# A nanobody against a Nocardia collagen triple helix repeat protein

The nanobody covers a patch of short strands and loops on its target, a collagen triple helix repeat protein from Nocardia, and also reaches the proline-rich stretch near the start of the chain. All structures and binding effects described here are computed predictions, and none has been measured.

Target sequence (possibly one domain of the protein): MPTCEPGLYVPIPGPPGPPGLAGPPGPPGPPGSGGEAVIVTGAAGSVLSGHRAVVRRPDGTYLYASCDDPTHLTLPIGITANAALAGDPVQVVMFGEMTDPSWAWTPGPIFLGAAGALTQSVPSDPAVFLAQLAAATAATTLFVHRTPSIALT

Starting nanobody: QVQLQESGGGLVQAGGSLRLSCAKSGRTSSIEATGWFRQAPGKEREFVAAIRSDGSSTNYADSVKGRFTILRDKGMNTAYLQMNSLEPEDTAVYYCAADRTAGGGLRFYDFWGQGTQVTVSS

The two are predicted to dock like this:
């Protein structure tokens, strides 16, 4: 039942990548460079990992989006394509296809979870809104298309 | 935080089998996906297999499809990689990884183990 955990959980990006993997910062790999997309660039408001849901704040910075934060309901939400340190540029897919060879989606909707998570479980308590951010069209492919959010209270 | 510990590596002859284990501890209830990766000497780390935490979906690299199986034991917070029909090309350090988002992907898993060596002799 932990699809939307309270915000005390600080997402700590893993340590500088484990042996053999480059650290989180970087563009999507070749398999993740799928077709045309609407991608915007802005400043990360905190440390952000790739493939996470983020809100665009009024000051133009990006932070992890969370289904338990009602202030995120009306803000633009997209999915990061790269990791970024606070203050660094982050690319955010607002619409279009993303691919990754290690994904294991079940075709169907992808929802906003807590602290930037993407989930295919319908969020429950303490979620305060439901937002579909994307649809998985195949195990390794999603299409970012934010639908209207539904308040849960 | 989540800690991951791999075990079960070792030396095996070509055509043999081996089962790797990944024990997860800490705040594991937030994990949405678990994966296995490997890195051979002089090569980049590559994806091997992934499983959703609820067991609903799995994915495999083409090079291991039909030979490797990713499994999980929900009650023990353990993921497994059953490796059959091993070939010398499977020789690598195998890493377990876990992610708080189902969409972490190849490069963005949150938590990583330290790896276990698998050596396949001909």
């Amino acid at each position: 039942m932990p699809t939307c955990e309270p915000g005390l959980y600080v997402p700590i990006p893993g340590p500088p990548g484990p042996p053999g993997l480059a650290g989180p910062p970087g563009p999507p790999g070749p398999p993740g460079s799928g077709g045309e997309a609407v991608i915007v660039t802005g400043a990360a408001g905190s440390v952000l990992s790739g493939h996470r849901a983020v809100v665009r704040r009024p000051d133009g910075t990006y932070l992890y989006a969370s289904c338990d934060d009602p202030t995120h309901l009306t803000l633009p939400i997209g999915i990061t394509a790269n990791a970024a340190l606070a203050g660094d540029p982050v690319q955010v897919v607002m619409f279009g296809e993303m691919t990754d060879p290690s994904w294991a989606w079940t075709p169907g909707p992808i929802f906003l979870g807590a602290a930037g998570a993407l989930t295919q479980s319908v969020p429950s308590d303490p979620a305060v809104f439901l937002a579909q951010l994307a649809a998985a069209t195949a195990a390794t492919t999603l299409f970012v298309h934010r639908t209207p959010s539904i308040a849960l209270t | 935080q989540v800690q991951l510990q791999e075990s079960g590596g070792g030396l095996v002859q070509a055509g043999g089998s081996l089962r790797l284990s990944c024990a997860k501890s800490g705040r594991t209830s937030s994990i949405e996906a678990t994966g296995w990766f490997r890195q051979a000497p002089g090569k980049e780390r590559e994806f091997v297999a992934a499983i959703r935490s609820d067991g609903s979906s799995t994915n495999y690299a083409d090079s291991v499809k039909g030979r490797f199986t990713i499994l999980r034991d929900k009650g023990m917070n353990t993921a497994y990689l059953q490796m059959n029909s091993l070939e010398p090309e499977d020789t690598a350090v195998y890493y377990c990884a876990a992610d708080r988002t189902a969409g972490g992907g190849l490069r963005f898993y949150d938590f990583w183990g330290q790896g276990t060596q698998v050596t396949v002799s001909s």

Residues are numbered sequentially along each chain, without an antibody numbering scheme. Mutations always refer to the binder, and each step is made on the best design so far.

## CDR2 and the target loop around Ala104

Step 1. With S56Q, is predicted binding tightened or loosened? Binder Ser56 only grazes target Thr106.

Result: Tightened, by the look of the prediction, and S56Q is kept. Gln56 makes no steady contact, but the pose shifts, and binder Ser57 trades a hydrogen bond to the target's Ala104 backbone for one to Thr106. The benefit seems indirect.

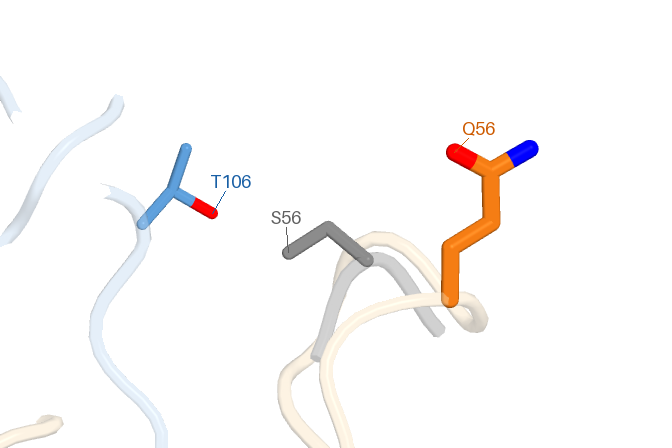
S56Q beside target Thr106, with the old side chain gray, the new one orange and the target's residues blue. Only one of the repeated predictions is pictured each time, with dashes for its possible hydrogen bonds; the discussion ignores those that don't recur across predictions.

Step 2. Are R52Y and R100K expected to make a better or a worse binder? Binder Arg52 packs against target Ala104 and hydrogen-bonds to its backbone and to Gln120. Binder Arg100 brushes target Ala117.

Result: A far worse one is predicted, and no reliable pose emerges. Tyrosine probably cannot reproduce arginine's several hydrogen bonds, though the two mutations cannot be judged separately.

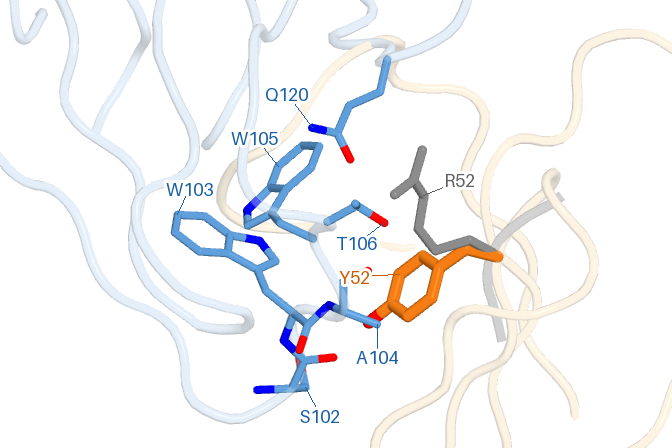
R52Y near target Ala104, Thr106 and Gln120.

## CDR3 and the target strands at Arg52 and Leu118

Step 3. Is the F108I, Y109W variant predicted to bind less well than the best design so far? Binder Phe108 lies against target Gly50 and His51, with a backbone hydrogen bond to target Arg52. Binder Tyr109 has no steady contact.

Result: Yes, it is predicted to bind far less well. In a different pose, Ile108 has no lasting partner and Trp109 rests on target Leu85. Branched isoleucine may be a poor substitute for a flat ring, but either mutation could be responsible.

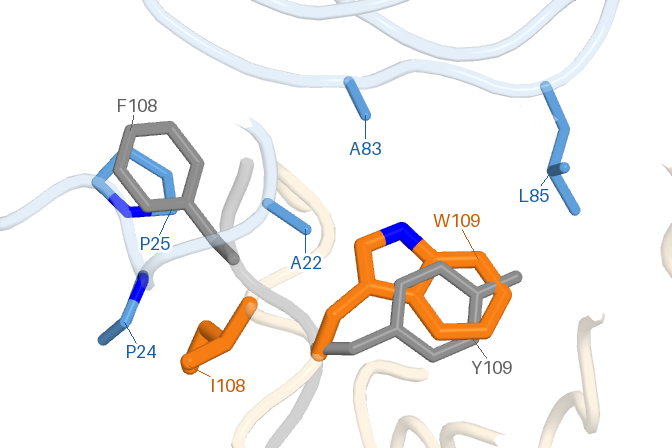
F108I and Y109W, with target Pro24, Pro25, Ala83 and Leu85.

Step 4. Are T101K and F111L worth making? Binder Thr101 packs against target Arg52 and Ala117 and hydrogen-bonds to the Leu118 backbone. Binder Phe111 has no steady contact.

Result: Probably not; predicted binding falls sharply, and the binder cannot be placed with confidence. A long, positive lysine may sit badly beside the target's arginine, but this pair does not isolate it.

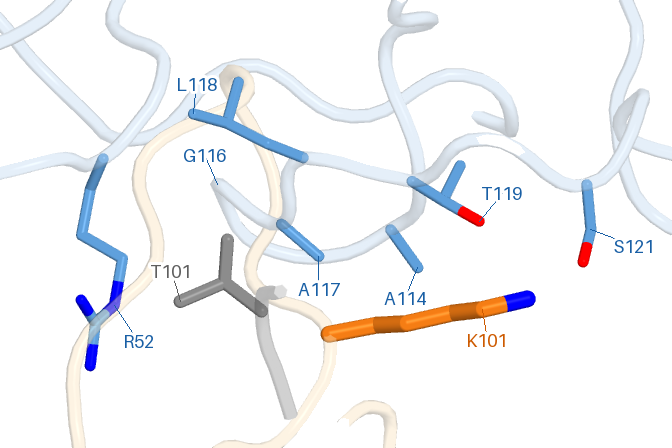
T101K near target Arg52, Ala117 and Leu118.

Step 5. Do D99H and G105P tighten or loosen the modelled binding? Binder Asp99 forms a salt bridge with target Arg52, while binder Gly105 lightly touches target His51, Asp100, Ser102 and Trp103.

Result: The prediction is much looser binding, with no dependable pose. Histidine removes the negative charge and proline restricts the backbone, so either could upset CDR3.

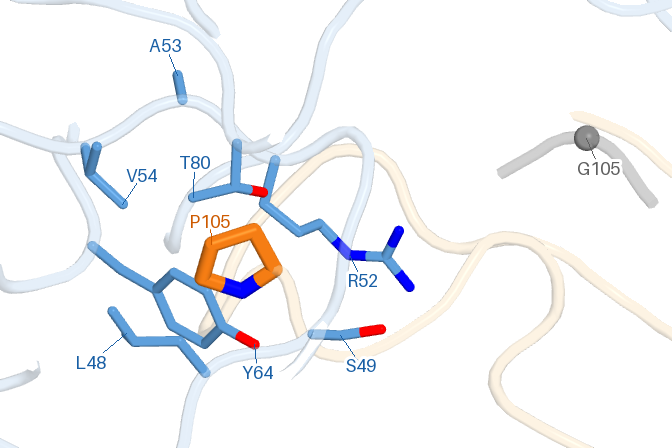
G105P near target Ser49, Arg52 and Ala53.

Step 6. Is the binder predicted to be better or worse with T101G and Y109E? Binder Thr101 contacts target Arg52, Ala117 and Leu118, whereas binder Tyr109 has no regular partner.

Result: Far worse in the prediction, and the pose is uncertain. Glycine lacks threonine's hydroxyl and packing surface, a plausible cause, though the new charge at 109 may contribute.

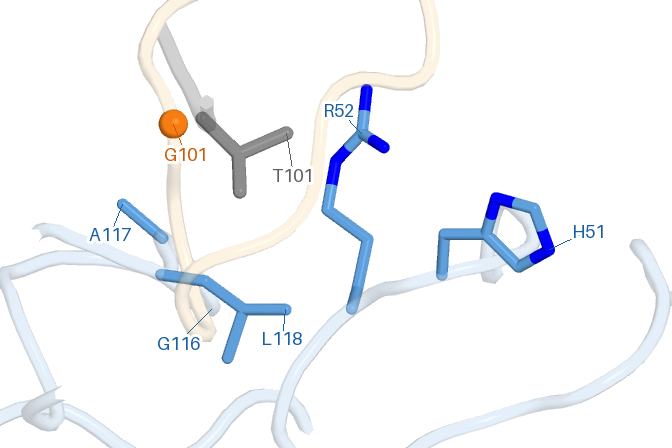
T101G near target Arg52, Ala117 and Leu118.

Step 7. Is the variant with F111L alone expected to bind less well than the best design so far? Binder Phe111 makes no steady contact with the target.

Result: Yes, predicted binding is far weaker, with no trustworthy pose. The contacts do not explain this; perhaps the ring supports CDR3 from within. F111L could therefore account for the loss in step 4 by itself.

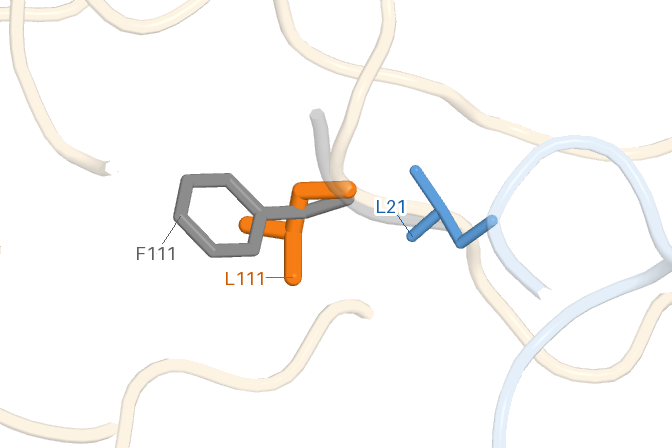
F111L near target Leu21.

## CDR2 and CDR1

Step 8. Is S57G worth making? Binder Ser57 hydrogen-bonds to target Thr106.

Result: Probably, yes. A gain in binding is predicted, and S57G is kept. Gly57 only skims target Ala104 and Thr106, but the pose shifts and binder Arg52 gains a hydrogen bond to Thr106. Removing the serine side chain may let the arginine take over.

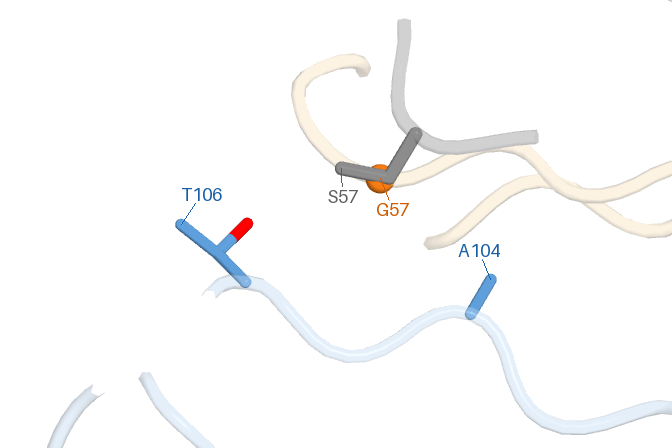
S57G beside target Ala104 and Thr106.

Step 9. With S29R, is computed binding tightened or loosened? Binder Ser29, in CDR1, has no steady contact.

Result: Seemingly neither; the prediction is about the same, and Ser29 stays. Arg29 finds no lasting partner either, probably because it lies too far from the target.

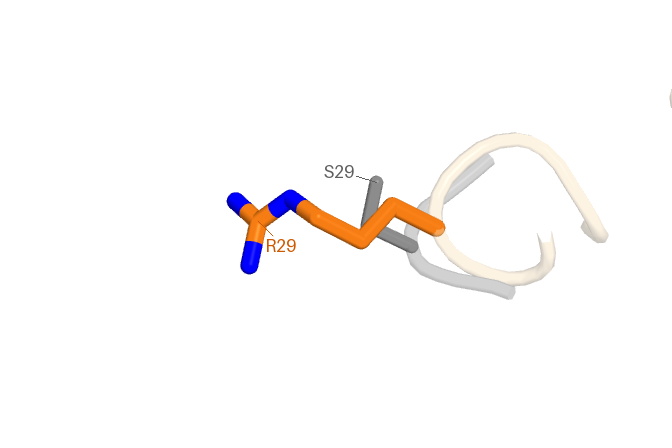
S29R, with no target residue close enough to be drawn.

## CDR3 and the target surface from Asp100 to Leu118

Step 10. Are T58Q and T101S expected to make a better or a worse binder? Binder Thr58 grazes target Ala104. Binder Thr101 packs against target Arg52 and Ala117 and hydrogen-bonds to the Leu118 backbone.

Result: A better binder is predicted, and both mutations are kept. The pose shifts, yet Gln58 and Ser101 make the same contacts as their predecessors. Serine preserves the hydroxyl, but the contacts do not explain the gain, and neither mutation can be credited alone.

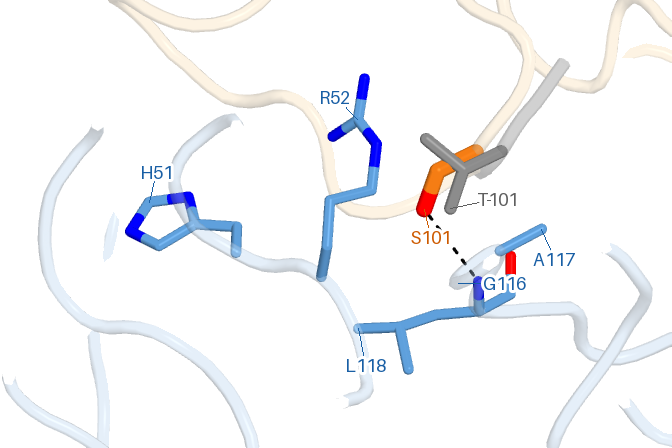
T101S beside target Arg52, Ala117 and Leu118.

Step 11. Is the R107Y variant predicted to bind less well than the best design so far? Binder Arg107 just reaches target Gly17.

Result: Yes, less well in the prediction. Tyr107 packs against target Gly26 and Pro27, while the pose shifts and binder Gly104 loses its backbone hydrogen bond to target His51. The new contact at the edge apparently does not repay that loss at the center.

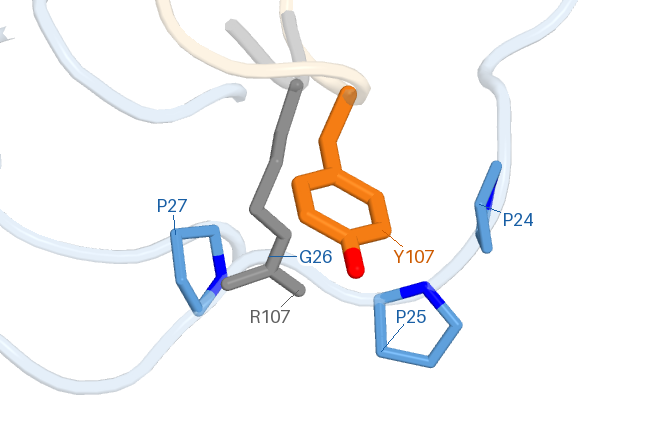
R107Y beside target Pro24, Pro25, Gly26 and Pro27.

Step 12. Would S101R be worthwhile? Binder Ser101 sits against target Arg52 and Ala117, hydrogen-bonded to the Leu118 backbone.

Result: Probably not; a steep fall in binding is predicted, and no convincing pose is found. Arginine is probably too large for this spot, and it brings a positive charge close to target Arg52.

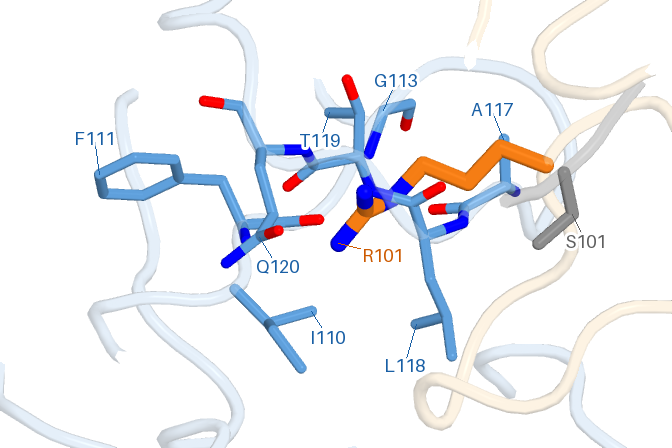
S101R near target Ala117, Leu118 and Thr119.

Step 13. Is modelled binding tightened or loosened by S101G with L106G? Binder Ser101 contacts target Arg52, Ala117 and Leu118. The backbone of binder Leu106 hydrogen-bonds to target Asp100 and Ser102.

Result: Greatly loosened, according to the prediction. Gly101 only brushes Leu118, and Gly106 keeps just the Ser102 bond. As the pose shifts, binder Arg52 and Gln56 lose hydrogen bonds to target Ala104 and Thr106 respectively, and binder Ala102 leaves target Trp105. Two more glycines may make CDR3 too flexible.

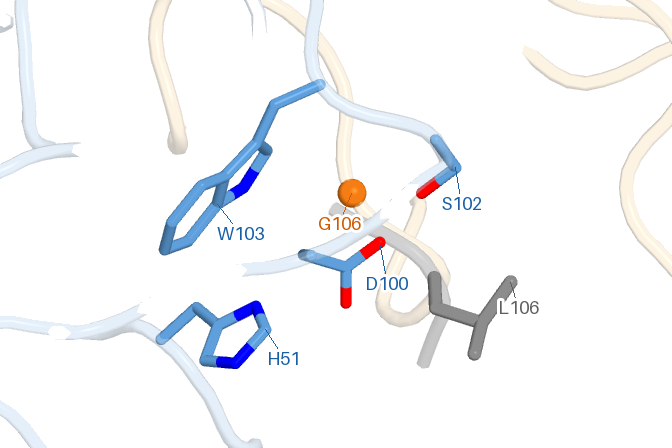
L106G beside target His51, Asp100, Ser102 and Trp103.

Step 14. Is S101G alone expected to improve or worsen the binder? Binder Ser101 provides the same packing and the hydrogen bond to target Leu118.

Result: The binder is predicted to be far worse. Gly101 makes only faint contact with target Ala117 and Leu118. In the shifted pose, binder Glu32 packs against target Thr119, but binder Arg52 stops packing against Gln120. With serine and threonine accepted and both glycine and arginine costly, position 101 appears to need a small side chain bearing a hydroxyl.

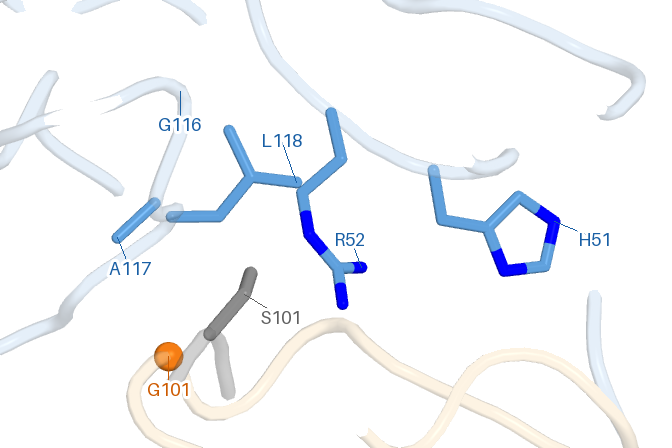
S101G beside target Arg52, Ala117 and Leu118.

Step 15. Is the L106V variant predicted to bind less well than the best design so far? Binder Leu106 hydrogen-bonds through its backbone to target Asp100 and Ser102.

Result: No, about as well in the prediction, and Leu106 stays. The pose shifts, and Val106 keeps both bonds while adding packing against target Pro101 and Ser102. The backbone bonds seem to matter more than the choice between these side chains.

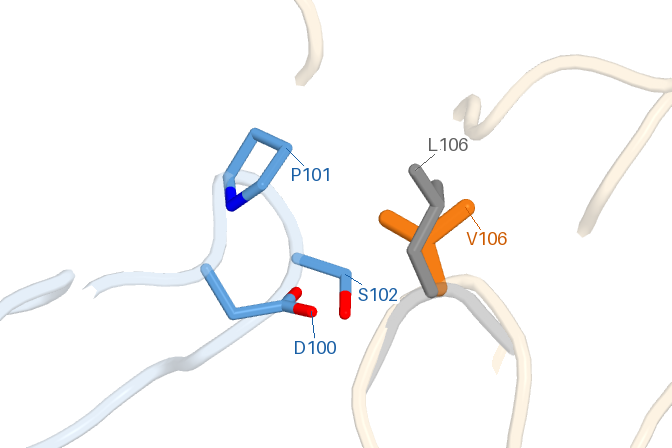
L106V beside target Asp100, Pro101 and Ser102.

## Around Arg52 on each chain

Step 16. Are D99S and S101G worth making? Binder Asp99 forms a salt bridge with target Arg52, and binder Ser101 packs against that arginine and Ala117 while bonding to Leu118.

Result: Probably not; predicted binding drops far, leaving the pose unresolved. Serine cannot form the salt bridge, but S101G is already very costly alone, so the share of D99S is unknown.

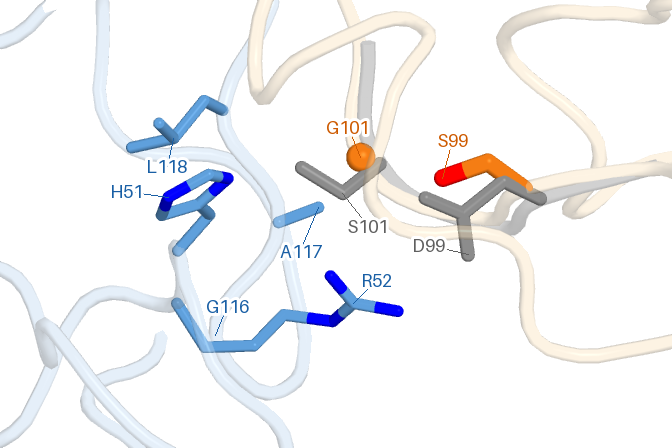
D99S and S101G near target His51, Arg52, Ala117 and Leu118.

Step 17. With A102Y and F108D, is computed binding tightened or loosened? Binder Ala102 packs against target Trp105 and pairs backbone to backbone with Leu118. Binder Phe108 covers target Gly50, His51 and Ala83, and its backbone bonds to target Arg52.

Result: Much loosened, by the look of the prediction, with no credible pose. Tyrosine may crowd the space at 102, while aspartate replaces a broad nonpolar surface with a charge. Either could be the cause.

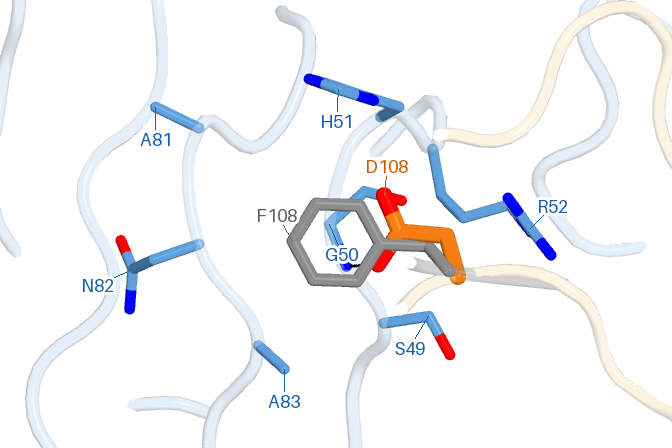
F108D near target Gly50, His51, Arg52 and Ala83.

Step 18. Is R52G expected to make a better or a worse binder? Binder Arg52 packs against target Ala104 and Gln120 and hydrogen-bonds to Thr106, Gln120 and the Ala104 backbone.

Result: A far worse binder is predicted. Gly52 hardly reaches Ala104, and the pose shifts. Binder Asp54 and Gly57 gain hydrogen bonds to target Thr106, and binder Glu32 packs against Thr119, but binder Gln56 and Gly104 lose their bonds to target Thr106 and His51 respectively. The arginine seems to tie two parts of the target surface together in a way its neighbors cannot.

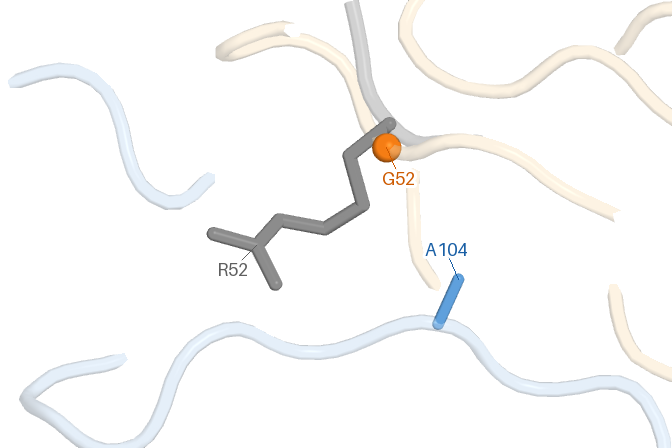
R52G beside target Ala104.

## What this target wants from a binder

The best design overall comes from step 10 and carries S56Q, S57G, T58Q and T101S. It is predicted to bind far better than the starting nanobody, with a confidently modelled interface.

Final sequence: QVQLQESGGGLVQAGGSLRLSCAKSGRTSSIEATGWFRQAPGKEREFVAAIRSDGQGQNYADSVKGRFTILRDKGMNTAYLQMNSLEPEDTAVYYCAADRSAGGGLRFYDFWGQGTQVTVSS

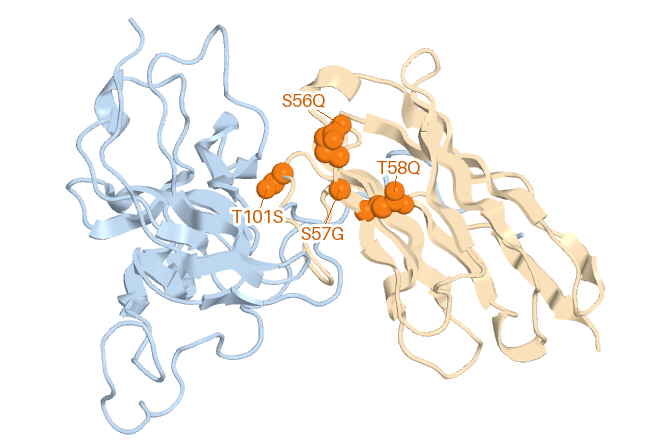
The whole final complex, with the target pale blue, the binder pale orange and the side chains that differ from the start as orange spheres.

In CDR3, the predictions favor serine or threonine at binder position 101, where a hydroxyl can reach the target's Leu118 backbone. Binder Ala102, Gly103, Gly104 and Leu106 lay backbone hydrogen bonds along target Leu118, His51, Trp103, Asp100 and Ser102, with valine also acceptable at 106. Binder Asp99 and Asp110 pair their negative charges with target Arg52, and binder Phe108 lays its ring over target Gly50, His51 and Ala83. These last three look worth preserving, although none is mutated alone.

In CDR2, the predictions favor arginine at binder position 52, spanning target Ala104, Thr106 and Gln120, with glutamine at 56 and glycine at 57. Binder Phe47 and Asn59 add contacts along the target loop from Pro101 to Ala104.

The predictions argue against glycine or arginine at binder position 101, glycine at 52 and tyrosine at 107. They also favor keeping binder Phe111, which appears to matter even without a steady contact with the target.